# Fitting an antibody to a helical face of ParE

A protein surface that mixes acidic and hydrophobic side chains poses two chemical problems. Carboxylates that lose contact with water need new polar partners, while their nonpolar neighbours need a close fit in shape. The target here, plasmid stabilization system protein ParE from Myxococcia, presents such a surface to an antibody Fv.

Target sequence: MIHLELHPGAAQEVDAIIDWYEDQREGLGAEFLAQLRRDLQSITENPRTNPPWPGARTRALDVRRFIMERFPFVLPYVMREDLVVVLAIAHVRRRPGYWLERAKPPRRR

Starting Fv: VH: EVQLQQSGAELVRPGALVKLSCKASGFNLAKYRMHWVKQRPEQGLELIGWIRLKFGILIYDPKFQDKASITADTSSNTAYLQLSSLTSEDTAVYYCARRNKTSLDYWGQGTTLTVSS VL: DIKMTQSPSSMSASLGESVTITCKASRDIDKKLSWYQQKPWKSPKTLIYYATKLADGVPSRFSGSGSGQDYSLTISSLESDDTATYYCLQSDQSLVTFGSGTKLELK

A model of the two together, with the target as the first chain:
Amino acid sequence: MIHLELHPGAAQEVDAIIDWYEDQREGLGAEFLAQLRRDLQSITENPRTNPPWPGARTRALDVRRFIMERFPFVLPYVMREDLVVVLAIAHVRRRPGYWLERAKPPRRR
Amino acid sequence: EVQLQQSGAELVRPGALVKLSCKASGFNLAKYRMHWVKQRPEQGLELIGWIRLKFGILIYDPKFQDKASITADTSSNTAYLQLSSLTSEDTAVYYCARRNKTSLDYWGQGTTLTVSS
Amino acid sequence: DIKMTQSPSSMSASLGESVTITCKASRDIDKKLSWYQQKPWKSPKTLIYYATKLADGVPSRFSGSGSGQDYSLTISSLESDDTATYYCLQSDQSLVTFGSGTKLELK
């Protein structure tokens, strides 16, 4: 059974994106969230079929990418056994890889 | 009139679990980011996290991700903070607060939690 | 994460004087900063939001200024009731950060 989590940074981005779209038009943030949920479901159904994120650093970390439907965001994620961790809800115009530090395994505690 | 009414003081033993409440009146709690803030004796304010129930968003400060559980209930218009595996470091006053865009514009009166062996 | 450096940590001042408390963010926060007053045994009270805007019911002798990374709270014509701890808060990220506080005592 595949589980999915958002990295805390990704969750903060969801919150900020919803606010931005609600400022543009009431209900548009809800449409974004509904699409995001469908896309996250798609990742959990076939987590290994999405292409790797291009670049040497992201390949070494085994980062994969999912391009959102309807909205200009890309979802970089990693797999840890049966866990998908979505690293960011990254706007396509943002600097690629700003989320790379989120791909590191959690520190041992 | 906007108000946040918090539950009463708690005295608990180490290792216990406690659930604090924050009842909102005068507004729909689900539409706002409802924050929980910790203040140890003679210390500053620390964010624990917040919940925005309308969109199902829940965010924790990393320091509290394994300590705290934030929930809310629309039918009672109440937010909750559950703290687990209590230690003396959890002895503090806990506030709930409503976020309005860039500020925490309304605060509860605080709930004192004392963890004592 | 955004770090907030608040100074001074404590101060004493006389009635009628003017004092300034500062907060510096580790990056530009676009005026998304608020100021709070907390009296002993009381919950915090909002004074200033969006760096410069006075909250309802707050006397005009409280004022906020700043932009970018650097922000200030000024309290003019100090009154005995101003004895409190003051905090700044950044809200440019969803995960907000408090300054460490400034304890103000009047003589």

Residues are numbered sequentially along each chain, not by an antibody convention. Every structure and outcome below is computed rather than measured. Each variant is built from, and compared with, the best design so far, called the incumbent.

## Light Gln93→Gly and Leu95→Gln

In CDR-L3, light Gln93 grazes target Gln12, and light Leu95 makes a backbone hydrogen bond to it. With glycine and glutamine in their places, predicted binding is about the same, and the starting design remains the incumbent. Light Gly93 has no steady contact, light Gln95 rests against target Gln12, and heavy Lys101 gains a salt bridge to target Asp23. Gains and losses may cancel.

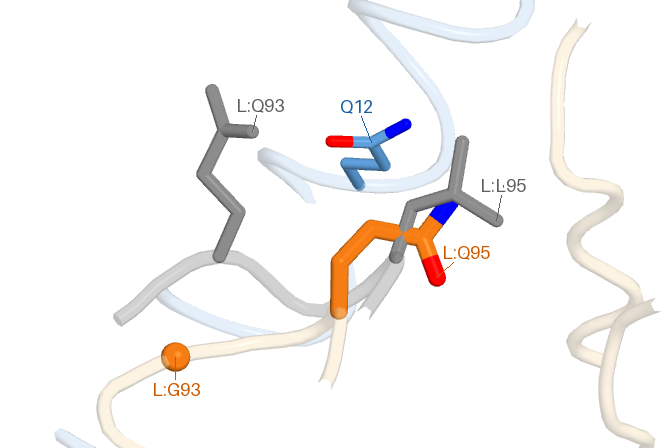
Light Gln93→Gly and Leu95→Gln beside target Gln12, with old side chains gray, new ones orange and target residues blue. The close-ups each come from a single predicted structure, whose polar contacts are dashed; a bond that most other predictions lack is treated as absent in the text.

## Heavy Arg33→Asn

Heavy Arg33, in CDR-H1, forms salt bridges with target Asp15 and Asp19. Changing it to asparagine is predicted to weaken binding greatly. No reliable pose emerges, probably because a short, neutral amide cannot replace a cation spanning both carboxylates.

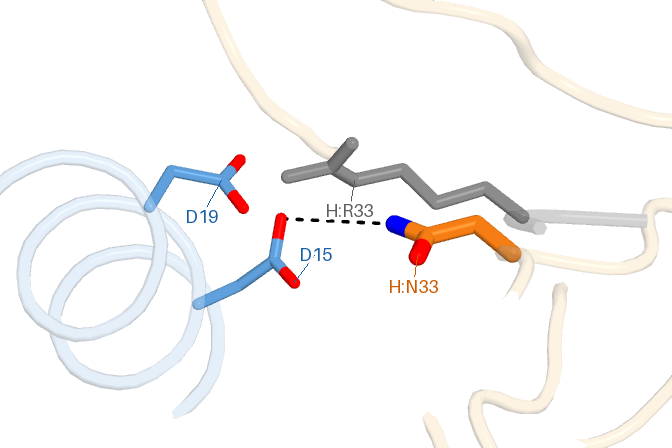
Heavy Arg33→Asn with target Asp15 and Asp19.

## Heavy Trp50→His

Histidine replaces heavy Trp50, a CDR-H2 residue lying against target Asp15. The modelled interaction gets stronger, and this variant becomes the incumbent. Heavy His50 hydrogen-bonds to that aspartate, heavy Arg52 gains a hydrogen bond to its backbone, and heavy Phe55 gains a backbone hydrogen bond to target Arg37. Removing the bulky indole may let the loop settle more closely.

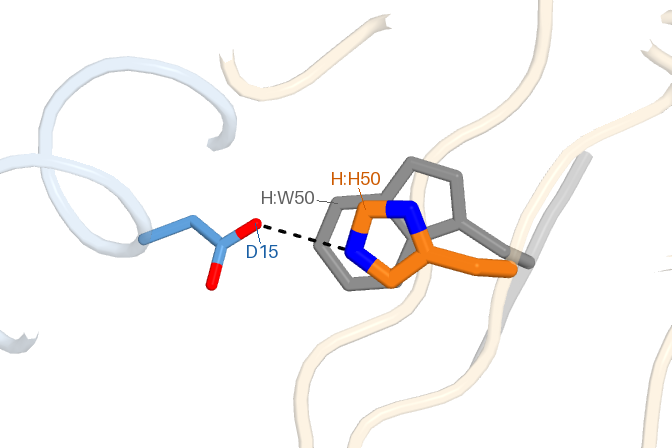
Heavy Trp50→His with target Asp15.

## Light Ser94→Phe

Light Ser94, in CDR-L3, touches target Gln12 and Asp15 and hydrogen-bonds to the latter. Phenylalanine here is expected to hurt. The ring keeps only the contact with target Gln12, and heavy Phe55 loses its bond to target Arg37, although heavy Lys101 reaches target Asp23. A small hydroxyl-bearing residue seems better suited to the space beside target Asp15.

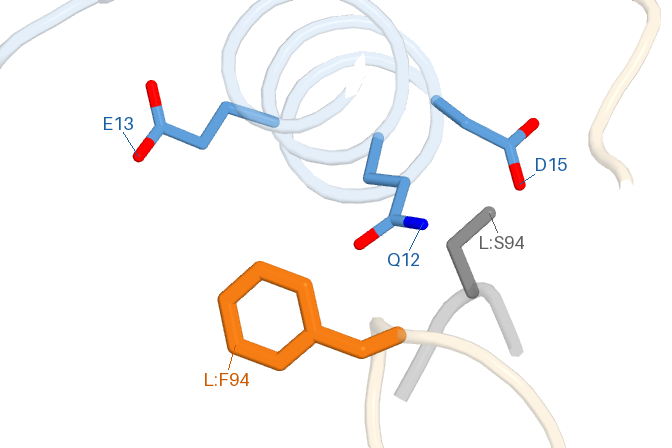
Light Ser94→Phe with target Gln12, Glu13 and Asp15.

## Heavy Phe55→Pro

Heavy Phe55, in CDR-H2, covers target Ile18, Ala30 and Leu33, besides its backbone bond to target Arg37. The proline variant is far less likely to bind, by the model, and cannot be placed with confidence. Proline probably sacrifices hydrophobic coverage and may also distort the loop.

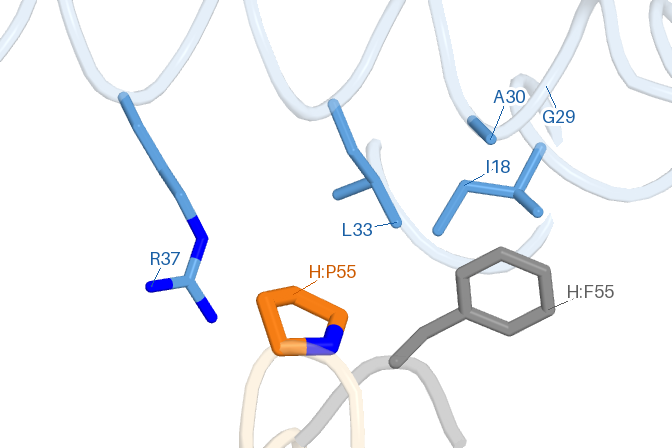
Heavy Phe55→Pro with target Ile18, Ala30, Leu33 and Arg37.

## Heavy Ile59→Thr and light Leu95→His

Heavy Ile59, in CDR-H2, contacts target Ala11 and Gln12, and light Leu95 now leans on the same glutamine. Substituting threonine and histidine, respectively, is predicted to diminish binding. Heavy Thr59 only brushes target Gln12 and Asp15. Light His95 still meets target Gln12, but light Ser94 no longer does. Looser packing is a plausible cause, though neither change is isolated.

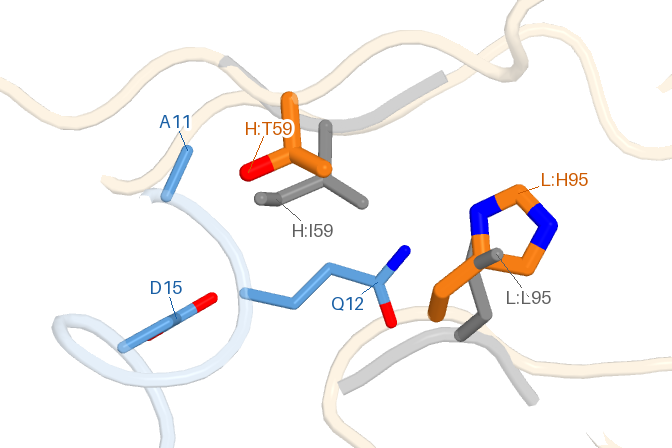
Heavy Ile59→Thr and light Leu95→His with target Ala11, Gln12 and Asp15.

## Heavy Arg52→Asn and light Ser94→Arg

Asparagine replaces heavy Arg52 of CDR-H2, which pairs with target Asp15 and Asp19, while arginine replaces light Ser94 beside target Gln12 and Asp15. The modelled interaction gets much weaker, leaving no dependable pose. Net charge is preserved, which suggests that the placement of charge and bulk matters.

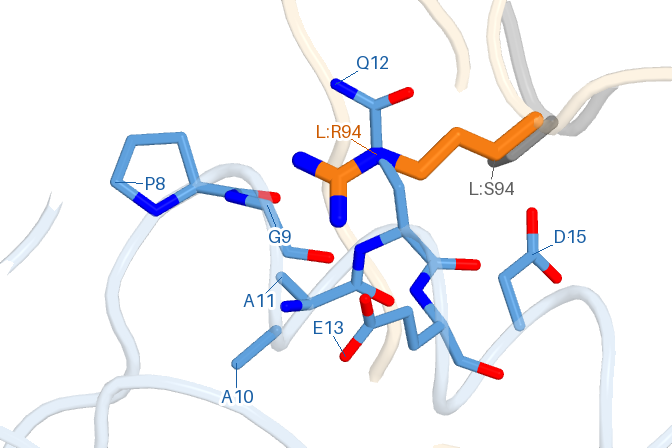
Light Ser94→Arg, with the variant laid onto the earlier design's pose, near target Ala11, Gln12, Glu13 and Asp15.

## Heavy Phe55→Leu

Leucine takes the place of the heavy Phe55 ring over target Ile18, Ala30 and Leu33. This change is predicted to weaken binding, and the bound arrangement becomes uncertain. Hydrophobicity alone appears insufficient, so the patch may need a broad, flat ring.

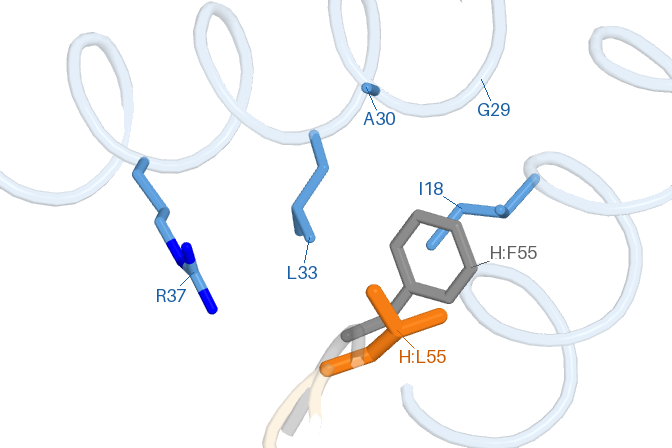
Heavy Phe55→Leu with target Ile18, Ala30, Leu33 and Arg37.

## Heavy Lys101→Arg

Heavy Lys101, in CDR-H3, has no lasting target contact in the incumbent. Arginine leaves predicted binding essentially unchanged and is not kept. It does form a salt bridge with target Asp23, but that attraction may only repay the cost of displacing water and ordering the side chain.

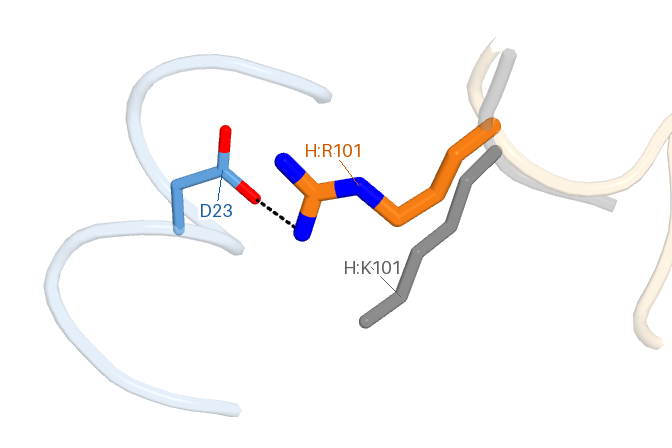
Heavy Lys101→Arg with target Asp23.

## Heavy Arg52→Gly

Heavy Arg52 bridges target Asp15 and Asp19 and hydrogen-bonds to the former's backbone. Cutting it back to glycine is expected to hurt. Heavy Gly52 holds no steady contact, and heavy Phe55 loses its bond to target Arg37. The arginine probably both complements the acids and positions its loop.

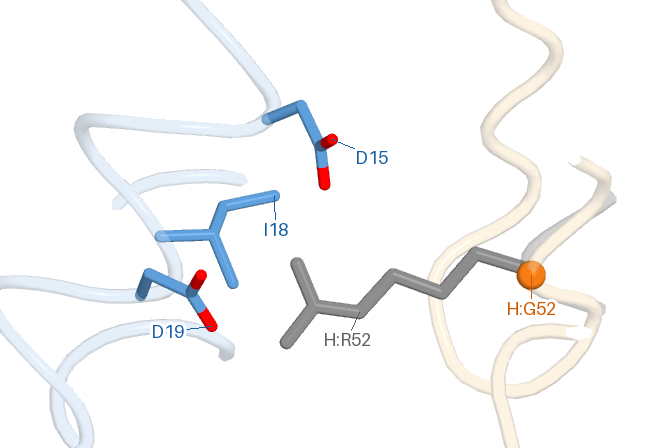
Heavy Arg52→Gly with target Asp15, Ile18 and Asp19.

## Heavy Arg33→Thr and light Leu95→Phe

Threonine replaces heavy Arg33, the partner of target Asp15 and Asp19, and phenylalanine replaces light Leu95 against target Gln12. By the model, this variant is much less likely to bind. It has no convincing pose. Lost salt bridges would fit the earlier asparagine result at heavy position 33, though the light change may contribute.

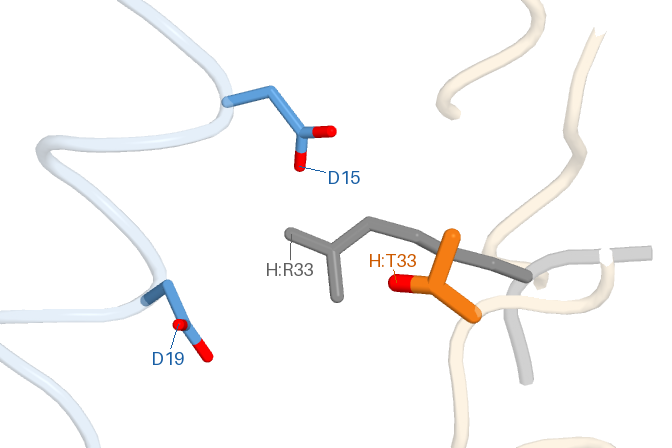
Heavy Arg33→Thr with target Asp15 and Asp19.

## Heavy Arg33→Tyr and light Ser94→Lys

Heavy Arg33 and light Ser94, both polar partners of target Asp15, become tyrosine and lysine. Together the changes are predicted to diminish binding sharply, and no trustworthy contacts can be assigned. A cation on the light chain apparently cannot stand in for the heavy arginine, and may itself crowd the site.

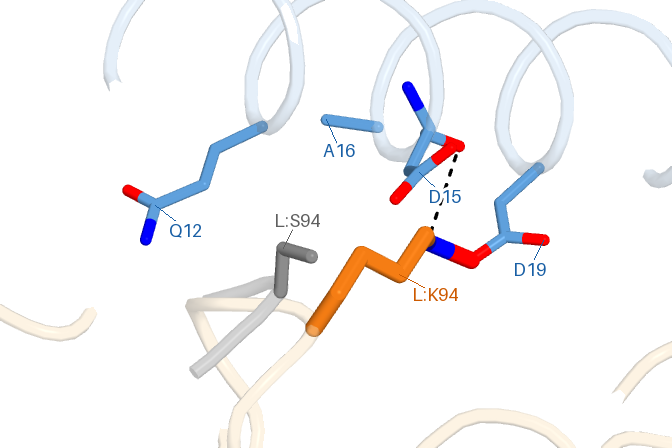
Light Ser94→Lys with target Gln12, Asp15, Ala16 and Asp19.

## Heavy Ile57→Leu and light Leu95→Gln

Heavy Ile57, in CDR-H2, sits against target Asp15, and light Leu95 against target Gln12. With leucine and glutamine, respectively, the modelled interaction holds about level, so the incumbent stays. Heavy Leu57 touches target Val14 and Asp15, light Gln95 skims target Gln12, and heavy Lys101 pairs with target Asp23. Leucine likely preserves the nonpolar bulk of isoleucine.

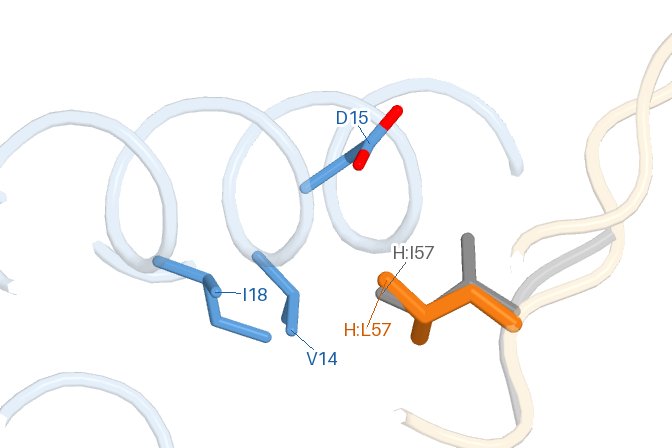
Heavy Ile57→Leu with target Val14, Asp15 and Ile18.

## Heavy Phe55→Tyr

Tyrosine adds a hydroxyl to heavy Phe55, the ring covering target Ile18, Ala30 and Leu33. The change is predicted to boost binding and joins heavy His50 in the incumbent. Heavy Tyr55 keeps the same packing and the backbone bond to target Arg37. This fits a preference for an aromatic ring, but the contacts do not explain the gain.

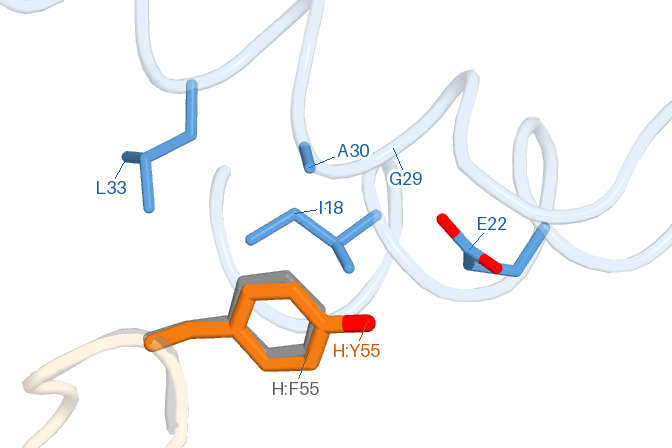
Heavy Phe55→Tyr with target Ile18, Glu22, Ala30 and Leu33.

## Heavy Ile57→Asn

Heavy Ile57, resting on target Asp15, becomes asparagine. The modelled interaction gets far weaker, with no well-defined pose. Given the apparent tolerance of leucine, the likely problem is a polar amide where nonpolar packing is needed.

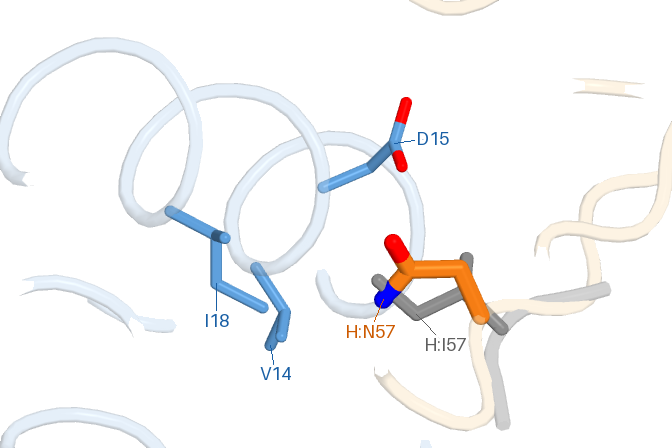
Heavy Ile57→Asn with target Val14, Asp15 and Ile18.

## Heavy His50→Met and Leu53→Pro

Heavy His50 hydrogen-bonds to target Asp15, whereas heavy Leu53, also in CDR-H2, has no stable target contact. Methionine and proline together are predicted to strengthen binding, and both enter the incumbent. Heavy Met50 only grazes target Asp15 and heavy Pro53 makes no steady contact, but light Ser94 and Leu95 gain backbone hydrogen bonds to target Gln12. A flexible methionine or a stiffer loop may improve the seating, and the two effects cannot be separated.

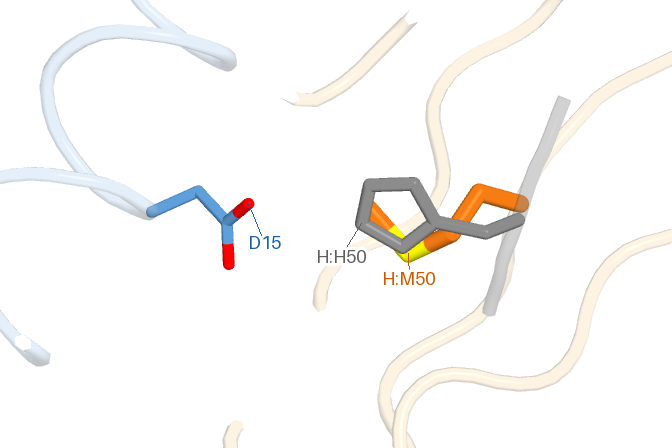
Heavy His50→Met with target Asp15.

## Heavy Ile59→Val and light Leu95→His

Valine shortens heavy Ile59, next to target Ala11 and Gln12, while histidine replaces light Leu95, which both touches and hydrogen-bonds to that glutamine. The pair is expected to hurt severely. Heavy Val59 retains its partners, and light His95 keeps the backbone bond but loses the packing. These modest shifts do not account for so large an effect.

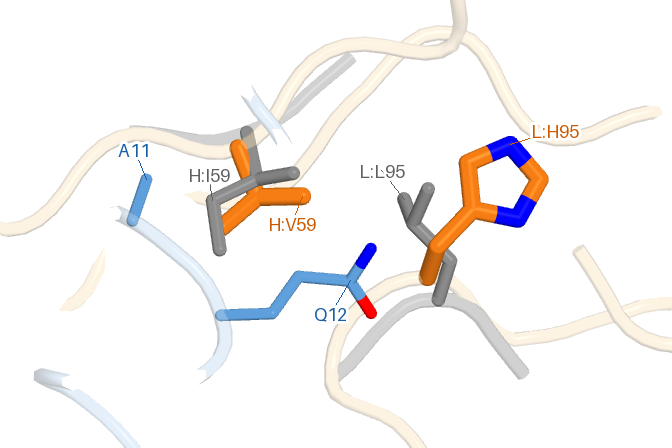
Heavy Ile59→Val and light Leu95→His with target Ala11 and Gln12.

## Heavy Tyr55→Phe and light Gln93→Glu

Heavy Tyr55, on the hydrophobic patch, reverts to phenylalanine, and light Gln93, at the edge of target Gln12, becomes glutamate. The variant is less likely to bind, by the model. Heavy Phe55 keeps the tyrosine's contacts and adds target Glu22, while light Glu93 still scarcely meets target Gln12. The result agrees with the earlier preference for tyrosine, although added negative charge near an acidic surface may also count.

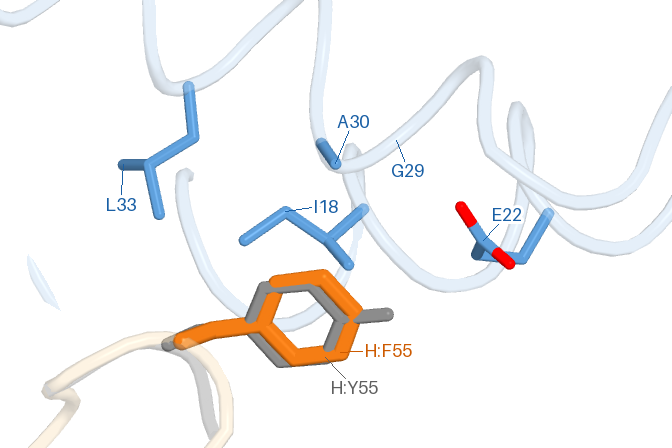
Heavy Tyr55→Phe with target Ile18, Glu22, Ala30 and Leu33.

## Heavy Trp50→Met, Leu53→Pro and Phe55→Tyr together

The best design overall carries these three CDR-H2 changes and the original light chain. Its predicted binding is much stronger than that of the starting Fv, though the interface is modelled with only moderate confidence.

Final Fv: VH: EVQLQQSGAELVRPGALVKLSCKASGFNLAKYRMHWVKQRPEQGLELIGMIRPKYGILIYDPKFQDKASITADTSSNTAYLQLSSLTSEDTAVYYCARRNKTSLDYWGQGTTLTVSS VL: DIKMTQSPSSMSASLGESVTITCKASRDIDKKLSWYQQKPWKSPKTLIYYATKLADGVPSRFSGSGSGQDYSLTISSLESDDTATYYCLQSDQSLVTFGSGTKLELK

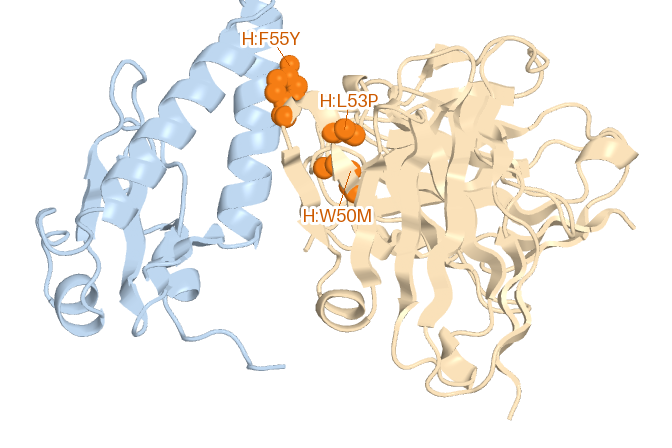
The whole final complex, with the target pale blue, the binder pale orange and side chains that differ from the start as orange spheres.

## What this surface asks of a binder

The predictions favor arginines at heavy positions 33 and 52 to pair with target Asp15 and Asp19, and a small serine at light 94 to hydrogen-bond to target Asp15. Over target Ile18, Ala30 and Leu33, they favor an aromatic ring at heavy 55, preferably tyrosine. Aliphatic residues complete the interface: isoleucine or perhaps leucine at heavy 57, with heavy Ile59 and light Leu95 around target Gln12, although those last two are tested only in paired changes. Heavy 50 fares better with less bulk than tryptophan, and best as methionine accompanied by heavy Pro53.

The same predictions argue against removing either arginine, enlarging light Ser94, giving up the ring at heavy 55, placing asparagine at heavy 57, or combining a smaller heavy 59 with light His95. An added salt bridge to target Asp23 brings no evident predicted benefit, so a new contact is not by itself a reason to keep a change.